The target is a GAF domain-containing protein.

Target sequence: MPESIKITENSGKENKYVELIPQIKTLIEHENNLYANLANISAALKEVFNFWWVGFYLVDNRNDQELVLGPFQGPIACTRIKYGKGVCGSSWKERQTIVVPDVDKFPGHIACSSLSKSEIVVPILVEDKVIGVLDVDSEYLEHFDDLDKIYLENICSLISSKL

Starting binder, a 73-residue minibinder: DDPAPYEPSEEEREEMRAIVREDPSLADAKIAILNARERTREGLEAVARELERRRGGGAAARLLRVVRRLLRR

A model of the two together, with the target as the first chain:
Amino acid sequence: MPESIKITENSGKENKYVELIPQIKTLIEHENNLYANLANISAALKEVFNFWWVGFYLVDNRNDQELVLGPFQGPIACTRIKYGKGVCGSSWKERQTIVVPDVDKFPGHIACSSLSKSEIVVPILVEDKVIGVLDVDSEYLEHFDDLDKIYLENICSLISSKL
Amino acid sequence: DDPAPYEPSEEEREEMRAIVREDPSLADAKIAILNARERTREGLEAVARELERRRGGGAAARLLRVVRRLLRR
Repeated sequence: MPESIKITENSGKENKYVELIPQIKTLIEHENNLYANLANISAALKEVFNFWWVGFYLVDNRNDQELVLGPFQGPIACTRIKYGKGVCGSSWKERQTIVVPDVDKFPGHIACSSLSKSEIVVPILVEDKVIGVLDVDSEYLEHFDDLDKIYLENICSLISSKL
Repeated sequence: DDPAPYEPSEEEREEMRAIVREDPSLADAKIAILNARERTREGLEAVARELERRRGGGAAARLLRVVRRLLRR
């Protein structure tokens, strides 16, 4: 098992993703346990980008109206998020990535942490059904853009391909 | 060592960004083209073969043209 992710020093955002994603593929290649892989992906993203919060919420198998907190890196977070509520619940309902430049301007934002200022949420889709979301929060406004969307969606597709 | 023979220009990087924005399923091919550790003649030829299997016009054909341009260097 690798001890750390290797990224070229002083790389820009795109190069960080370009170098990271093949290493994520290697990390999860021979492991089929979802929680182990989500934990390692959260750790890898935290290590490379130092996101303030990065982690997963998973649809509860016995309560199909809630997401439940999965593996993550960062401060303590909300344990459950209802379908259609907040950015995560909205991404689940719409089955689309939501990029939020300013969480204070997102209708119905759930303030699990008062320090988050911008957020991106990416659904993990299996045959058009959301099984969970990747949630990334920043303490800076407008932290996430189209590059984050494209590459985080690619990472989520790697997760989907193993299910 | 300078990877210049196959390193995409900033214009080519922007072109690839636009292509993948239109068709996100091409992100893996773009990653292979941009990854300096894998950007060899053999690696780019493999990307070209994969993109050729997808031919029918559109975004994949445009990305294939970028790969072929790099291979001619």

Everything said here about structure or binding comes from computer prediction, and none of it has been measured.

### Step 1: N35D

The first substitution was N35D, in the loop after the binder's helix 2. In the starting design, N35 rested against the target's V18.

As a result of N35D, predicted affinity toward the target was lost. The starting design remained the best design so far. The model could not place D35 dependably, so its new contacts are unknown. A likely reason is that aspartate brought a negative charge to a spot beside a nonpolar valine, where asparagine had been neutral.

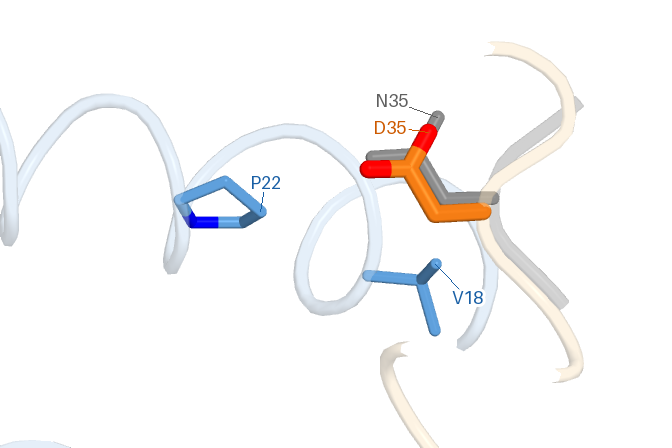
Close-up of N35D, with the old side chain in gray, the new one in orange and the target's V18 and P22 in blue. Here and below, any dashes link polar atoms that lie close in one sampled model; some don't hold up in repeat predictions, and the text doesn't count them.

### Step 2: R37Y

R37Y lay in the same loop. The side chain of R37 hydrogen-bonded to the backbone of the target's K6.

It would seem that R37Y left predicted affinity for the target lower, so R37 was kept. Y37 had no reliable modelled position. Tyrosine has one polar group at its tip where arginine has several, so the substitution probably weakened the hold on that stretch of backbone.

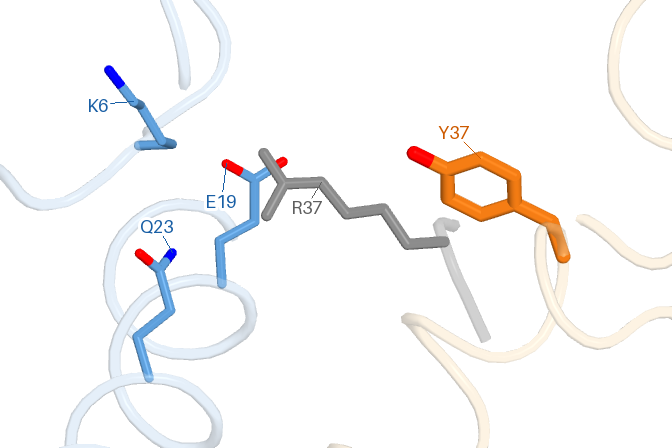
Close-up of R37Y, laid onto the earlier design's pose, with the target's K6, E19 and Q23.

### Step 3: A27K

A27K moved to helix 2, where the small A27 sat against the target's N154.

The A27K variant of the binder lost affinity, by prediction, and alanine stayed. Where K27 would settle was left uncertain by the model. Lysine is larger and also charged, and the residues around this position, I150, Y151 and N154, offer no negative partner; that may be why it did not suit.

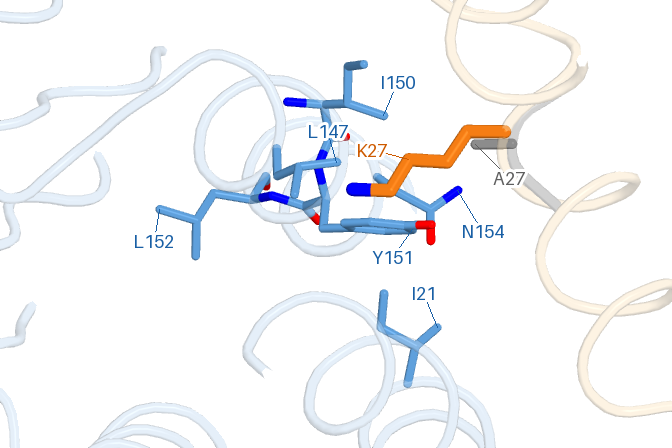
Close-up of A27K, laid onto the earlier design's pose, with the target's I21, L147, I150, Y151, L152 and N154.

### Step 4: R21D

R21D fell in helix 1. R21 formed a salt bridge with the target's D146, a positive side chain paired with a negative one.

R21D left the binder's predicted hold on the target, versus the running best, looser. R21 was retained. D21 could not be placed with confidence, but the substitution turned an attractive pair of charges into two negative ones, and their repulsion probably accounts for the loss.

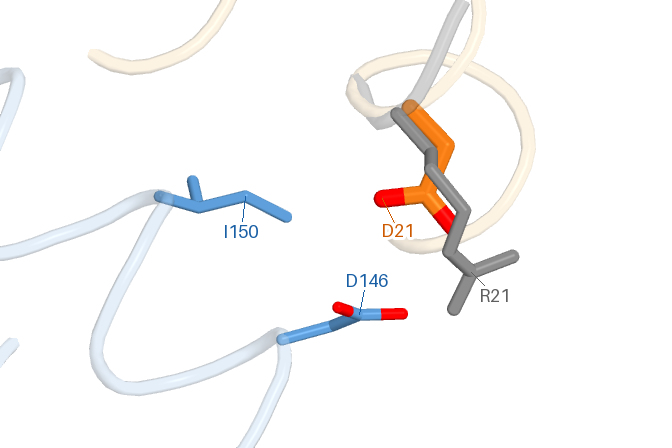
Close-up of R21D, with the target's D146 and I150.

### Step 5: E38D

E38D returned to the loop after helix 2. E38 made only glancing contact with the target's P22.

Here E38D kept predicted binding steady. With nothing gained, the best design so far was unchanged and E38 stayed. The model gave no dependable position for D38. Both residues carry a negative charge and differ by little in length, and the original contact was slight, so a small effect is unsurprising.

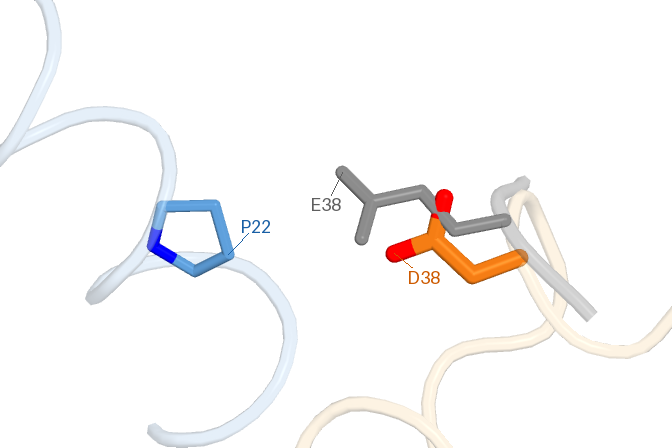
Close-up of E38D, with the target's P22.

### Step 6: L34R

L34R was near the end of helix 2. L34 lay against two target residues, E14 and V18.

As a result of L34R, affinity toward the target was lost in the predictions, and leucine remained. One might have hoped for a salt bridge between R34 and the target's E14, but the model settled on no clear position for the new side chain. Perhaps placing a charge beside V18 cost more than E14 could repay.

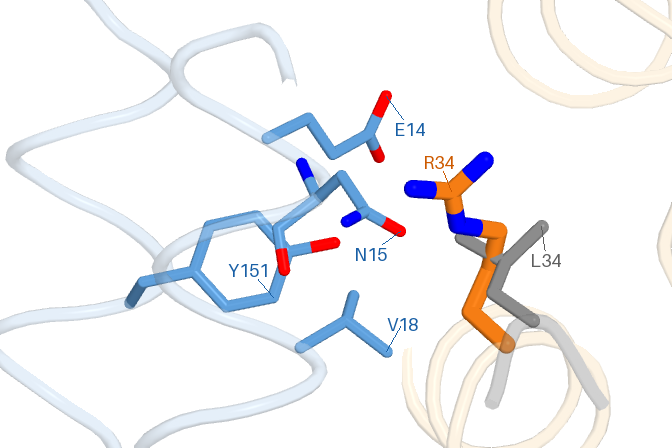
Close-up of L34R, with the target's E14, N15, V18 and Y151.

### Step 7: A27M

A27M revisited position 27 in helix 2, where alanine still touched the target's N154.

It would seem that A27M left predicted affinity for the target higher. It was carried forward, making M27 part of the best design so far. M27 packed against Y151, and the binder's R13 gained a hydrogen bond to N15. In exchange, D28 lost its hydrogen bond to N154 and I31 its contact with Y151. Methionine is long and nonpolar, which probably let it cover more of the tyrosine than alanine could.

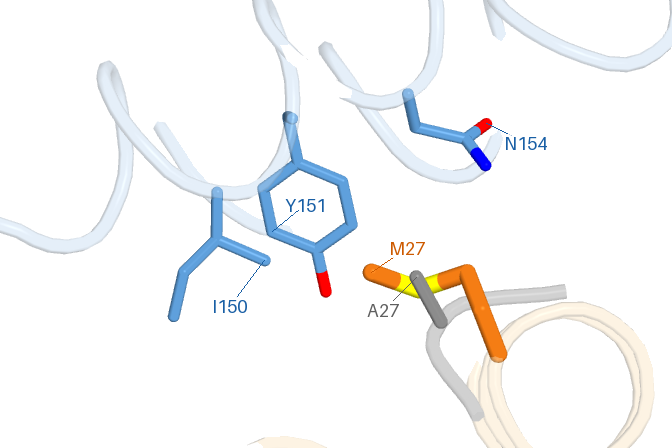
Close-up of A27M, with the target's I150, Y151 and N154.

### Step 8: R17K

R17K was in helix 1. R17 formed a salt bridge with the target's E14 and also packed on L147.

The R17K variant of the binder kept its affinity, as far as the model could tell, and R17 stayed in place. K17 paired with D146 instead of E14. The substitution preserved the positive charge, and the target has more than one acidic residue within reach, which may explain why so little changed.

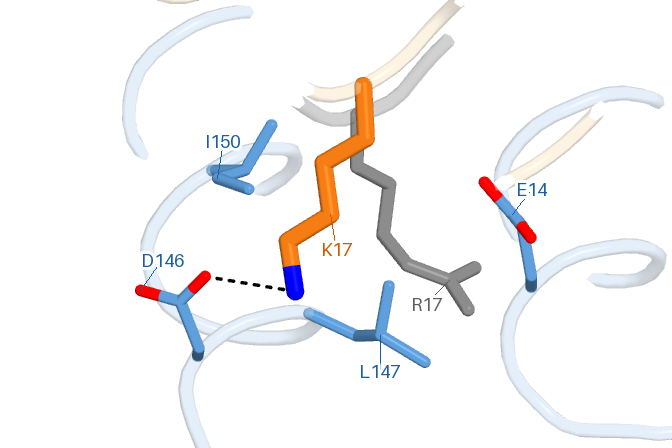
Close-up of R17K, with the target's E14, D146, L147 and I150.

### Step 9: R21W

R21W took up position 21 in helix 1 again, where R21 was still paired with the target's D146.

R21W left the binder's predicted hold on the target, versus the running best, as it was. The arginine was kept. W21 gave up the salt bridge but spread over D146, K149 and I150. The broad contact of a large aromatic side chain seems to have made up for the missing charge pair.

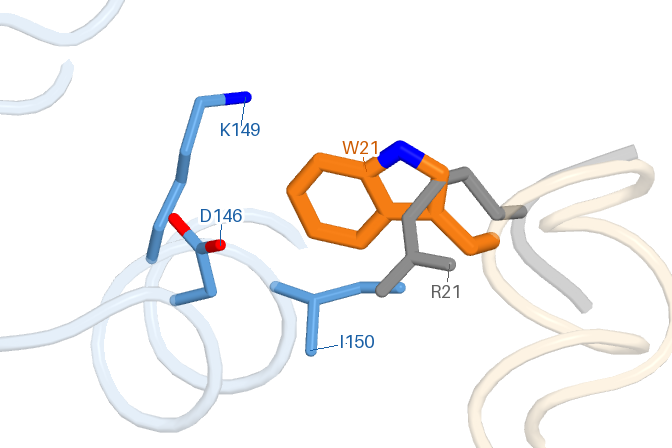
Close-up of R21W, with the target's D146, K149 and I150.

### Step 10: M16I

M16I was also in helix 1, but M16 had no steady contact with the target.

Here M16I raised predicted binding, and I16 joined M27 in the best design so far. The new isoleucine did not touch the target either. Elsewhere, R37 came to rest on K6, while R13 lost its salt bridge with E14 and its hydrogen bond to N15, and R21 lost its salt bridge with D146. On balance these contacts do not explain the gain.

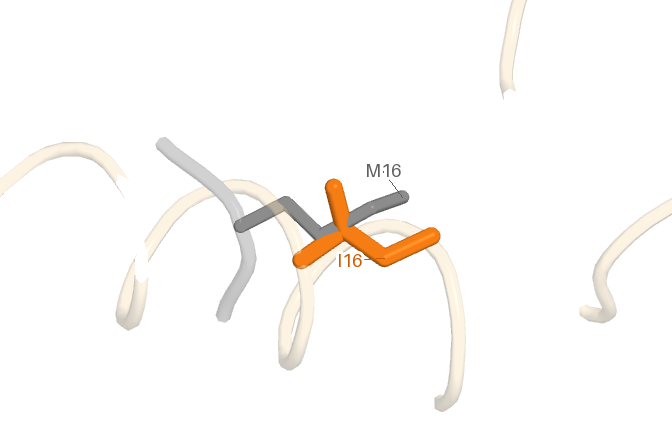
Close-up of M16I, with no target residue near enough to be drawn.

### Step 11: M27E

M27E replaced the methionine introduced in step 7. In the current model, M27 made light contact with the target's I150, Y151 and N154.

As a result of M27E, affinity toward the target was lost by a wide margin in the predictions, so M27 stayed. E27 had no trustworthy position. A negative charge probably fits poorly against a surface made of an isoleucine, a tyrosine and a neutral asparagine.

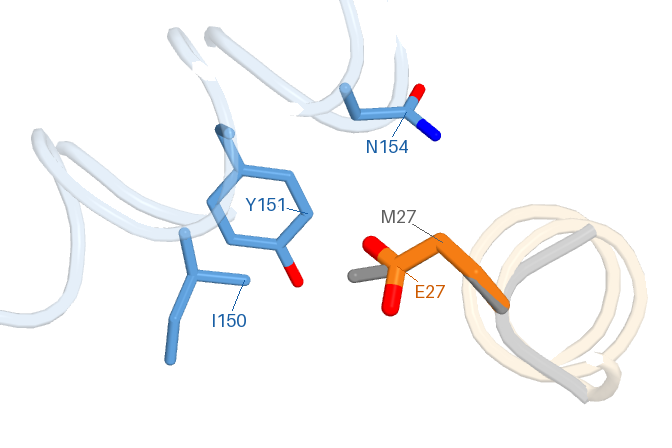
Close-up of M27E, laid onto the earlier design's pose, with the target's I150, Y151 and N154.

### Step 12: R13H

R13H was toward the start of helix 1, where R13 just brushed the target's N15.

It would seem that R13H left predicted affinity for the target lower, and arginine was kept. H13 made no steady contact with the target. Histidine is shorter than arginine and mostly uncharged at neutral pH, so it was probably less able to reach the polar and acidic residues on this side.

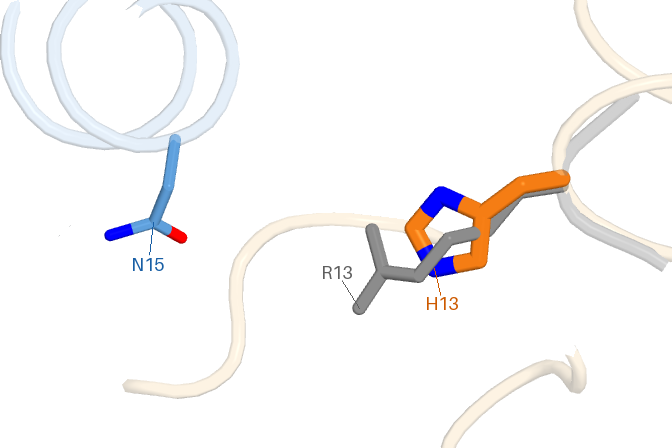
Close-up of R13H, with the target's N15.

### Step 13: D28P

D28P was in helix 2, where D28 formed a salt bridge with the target's K25.

The D28P variant of the binder lost affinity heavily, according to the predictions, and D28 was retained. P28 touched nothing steadily, although L34 gained contact with E14. Proline has no charge to offer a lysine, so the loss of the salt bridge is a likely part of the reason.

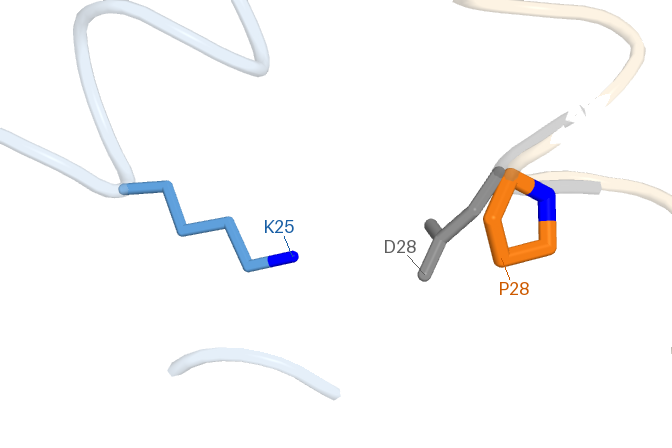
Close-up of D28P, with the target's K25.

### Step 14: K30L

K30L was in helix 2. K30 formed a salt bridge with the target's E14 and a hydrogen bond to Y151.

K30L left the binder's predicted hold on the target, versus the running best, much tighter. L30 was carried forward alongside M27 and I16. It packed on Y151, while R13 regained its salt bridge with E14 and hydrogen bond to N15, and R17 came to lie against E14. R37 lost its contact with K6. The likely reason is that leucine suited the tyrosine's ring while helix 1's arginines took over the pairing with E14.

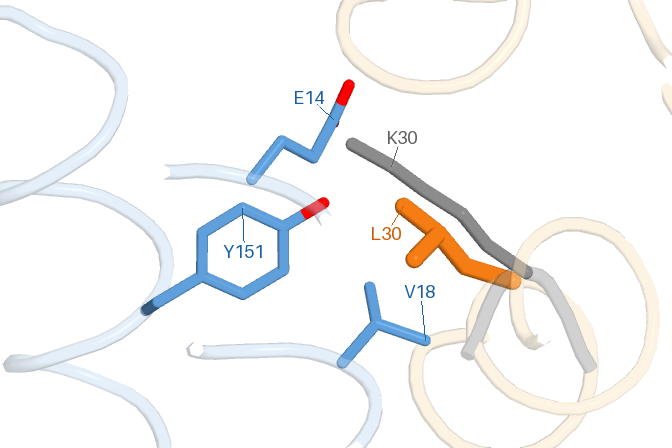
Close-up of K30L, with the target's E14, V18 and Y151.

### Step 15: R17M

R17M came back to position 17 in helix 1. R17 now packed on the target's E14 and L147 and held a salt bridge with E14.

Here R17M lowered predicted binding sharply, and R17 remained. M17 packed on I150 and Y151 instead. R13 lost its hydrogen bond to N15, and L34 its contact with E14. The new nonpolar contacts apparently could not replace a positive charge facing E14.

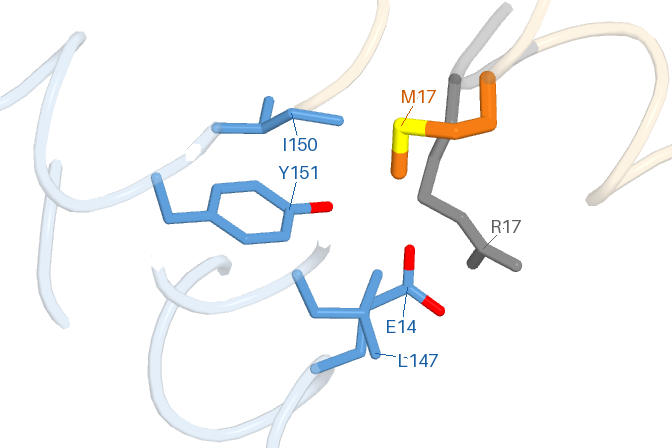
Close-up of R17M, with the target's E14, L147, I150 and Y151.

### Step 16: L34Y

L34Y was in helix 2, where L34 packed on the target's E14 and V18.

As a result of L34Y, affinity toward the target was lost, and by a large predicted amount, so leucine stayed. Y34 touched the same two residues. The visible losses were elsewhere: R13's hydrogen bond to N15, M27's contact with I150 and R37's with E19. Perhaps the bulkier ring disturbed its surroundings, though the contacts do not prove it.

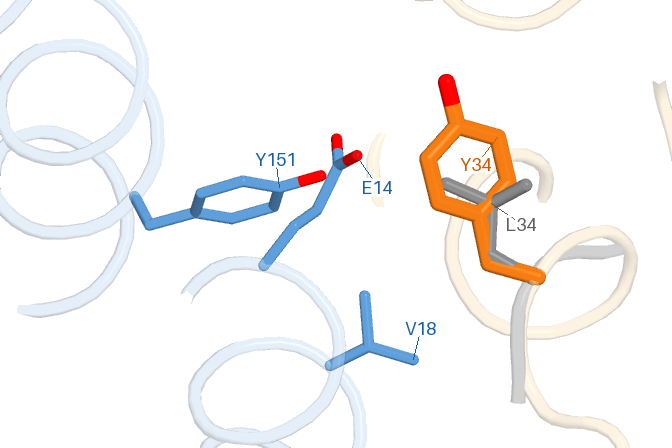
Close-up of L34Y, with the target's E14, V18 and Y151.

### Step 17: R17S

R17S tested position 17 once more, with R17 still packed on the target's E14 and L147 and bridged to E14.

It would seem that R17S left predicted affinity for the target far lower, and R17 was kept. S17 managed a hydrogen bond to E14. R21 gained contact with I150 but lost its salt bridge with D146, and R13 lost both its links, to E14 and N15. Serine is small and uncharged, probably too modest a replacement for arginine here.

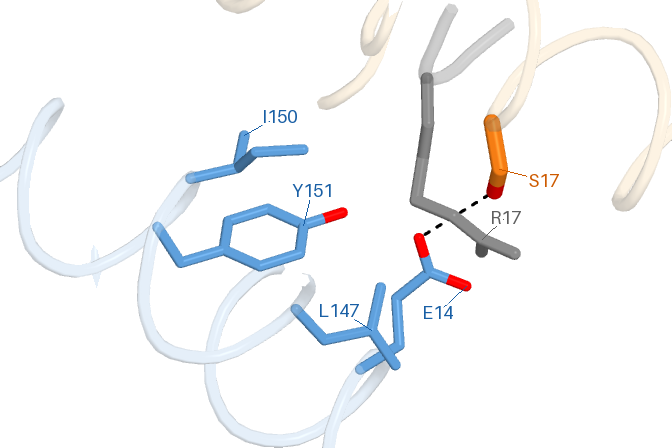
Close-up of R17S, with the target's E14, L147, I150 and Y151.

### Step 18: M27A

M27A put the starting design's alanine back at position 27, now alongside I16 and L30. M27 packed on the target's I150, Y151 and N154.

The M27A variant of the binder lost much of its predicted affinity, and methionine stayed. A27 reached only N154. I31 touched Y151 and R21 packed on D146, but R13's hydrogen bond to N15, R17's packing on E14 and R37's contact with E19 disappeared. Alanine was probably too small to cover the patch.

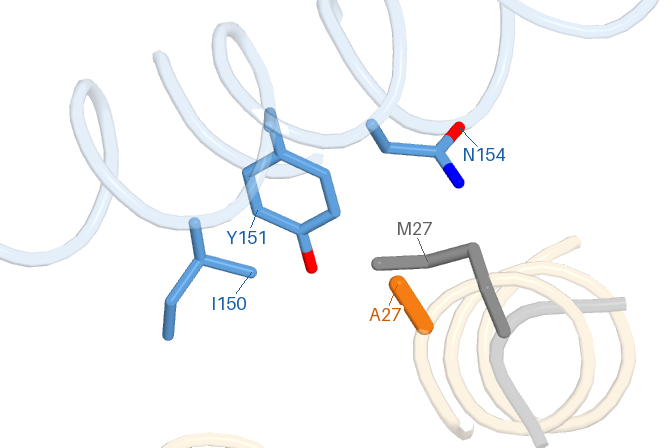
Close-up of M27A, with the target's I150, Y151 and N154.

### Step 19: R13L

R13L was in helix 1, where R13 formed a salt bridge with the target's E14 and a hydrogen bond to N15.

R13L left the binder's predicted hold on the target, versus the running best, far looser, so R13 was kept. L13 found no steady contact. R17's packing on E14, M27's on I150 and R37's on E19 were lost as well. Leucine can neither pair with an acid nor hydrogen-bond through its side chain, which probably explains much of the loss.

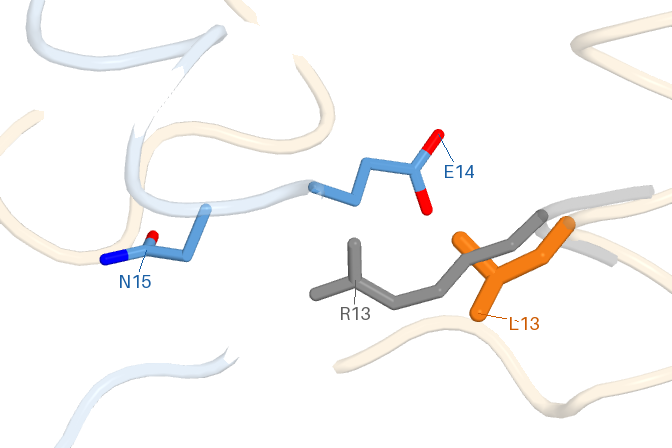
Close-up of R13L, with the target's E14 and N15.

### What this target wants from a binder

The overall best was the design from step 14, carrying A27M, M16I and K30L, with a predicted affinity far above the starting design's.

Final binder: DDPAPYEPSEEEREEIRAIVREDPSLMDALIAILNARERTREGLEAVARELERRRGGGAAARLLRVVRRLLRR

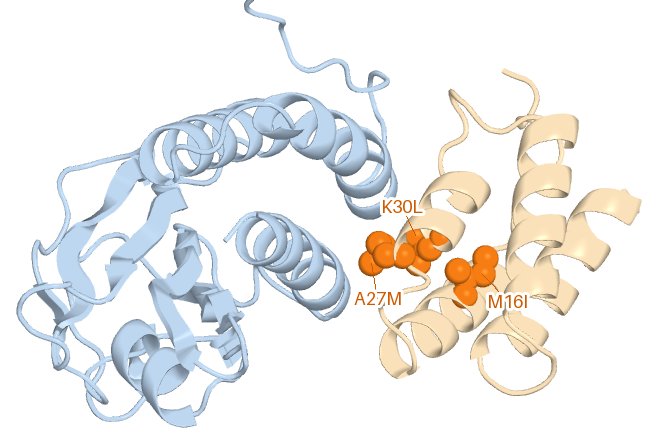
The whole final complex, with the target in pale blue, the binder in pale orange and the side chains that differ from the start as orange spheres.

The predictions favor a positively charged helix 1 facing the target's E14 and D146. Arginine did best at position 13. Position 17 also wants a positive charge: lysine matched arginine in an earlier design, while methionine and serine fell far behind. Position 21 tolerated tryptophan but not aspartate.

On helix 2, the predictions favor nonpolar side chains facing I150 and Y151: methionine at 27, where alanine, lysine and glutamate all fared worse, and leucine at 30. Leucine is also preferred at 34, over both arginine and tyrosine. D28 is worth keeping opposite K25, though only proline was tried there. In the loop, N35 and R37 each outdid their single replacement. V20 and I31 touch the target too, but were never varied.

What to avoid, then, is a negative charge at 21, 27 or 35, and the loss of positive charge at 13 or 17. The benefit of I16 remains unexplained by contacts, so it is better treated as an observation than a rule.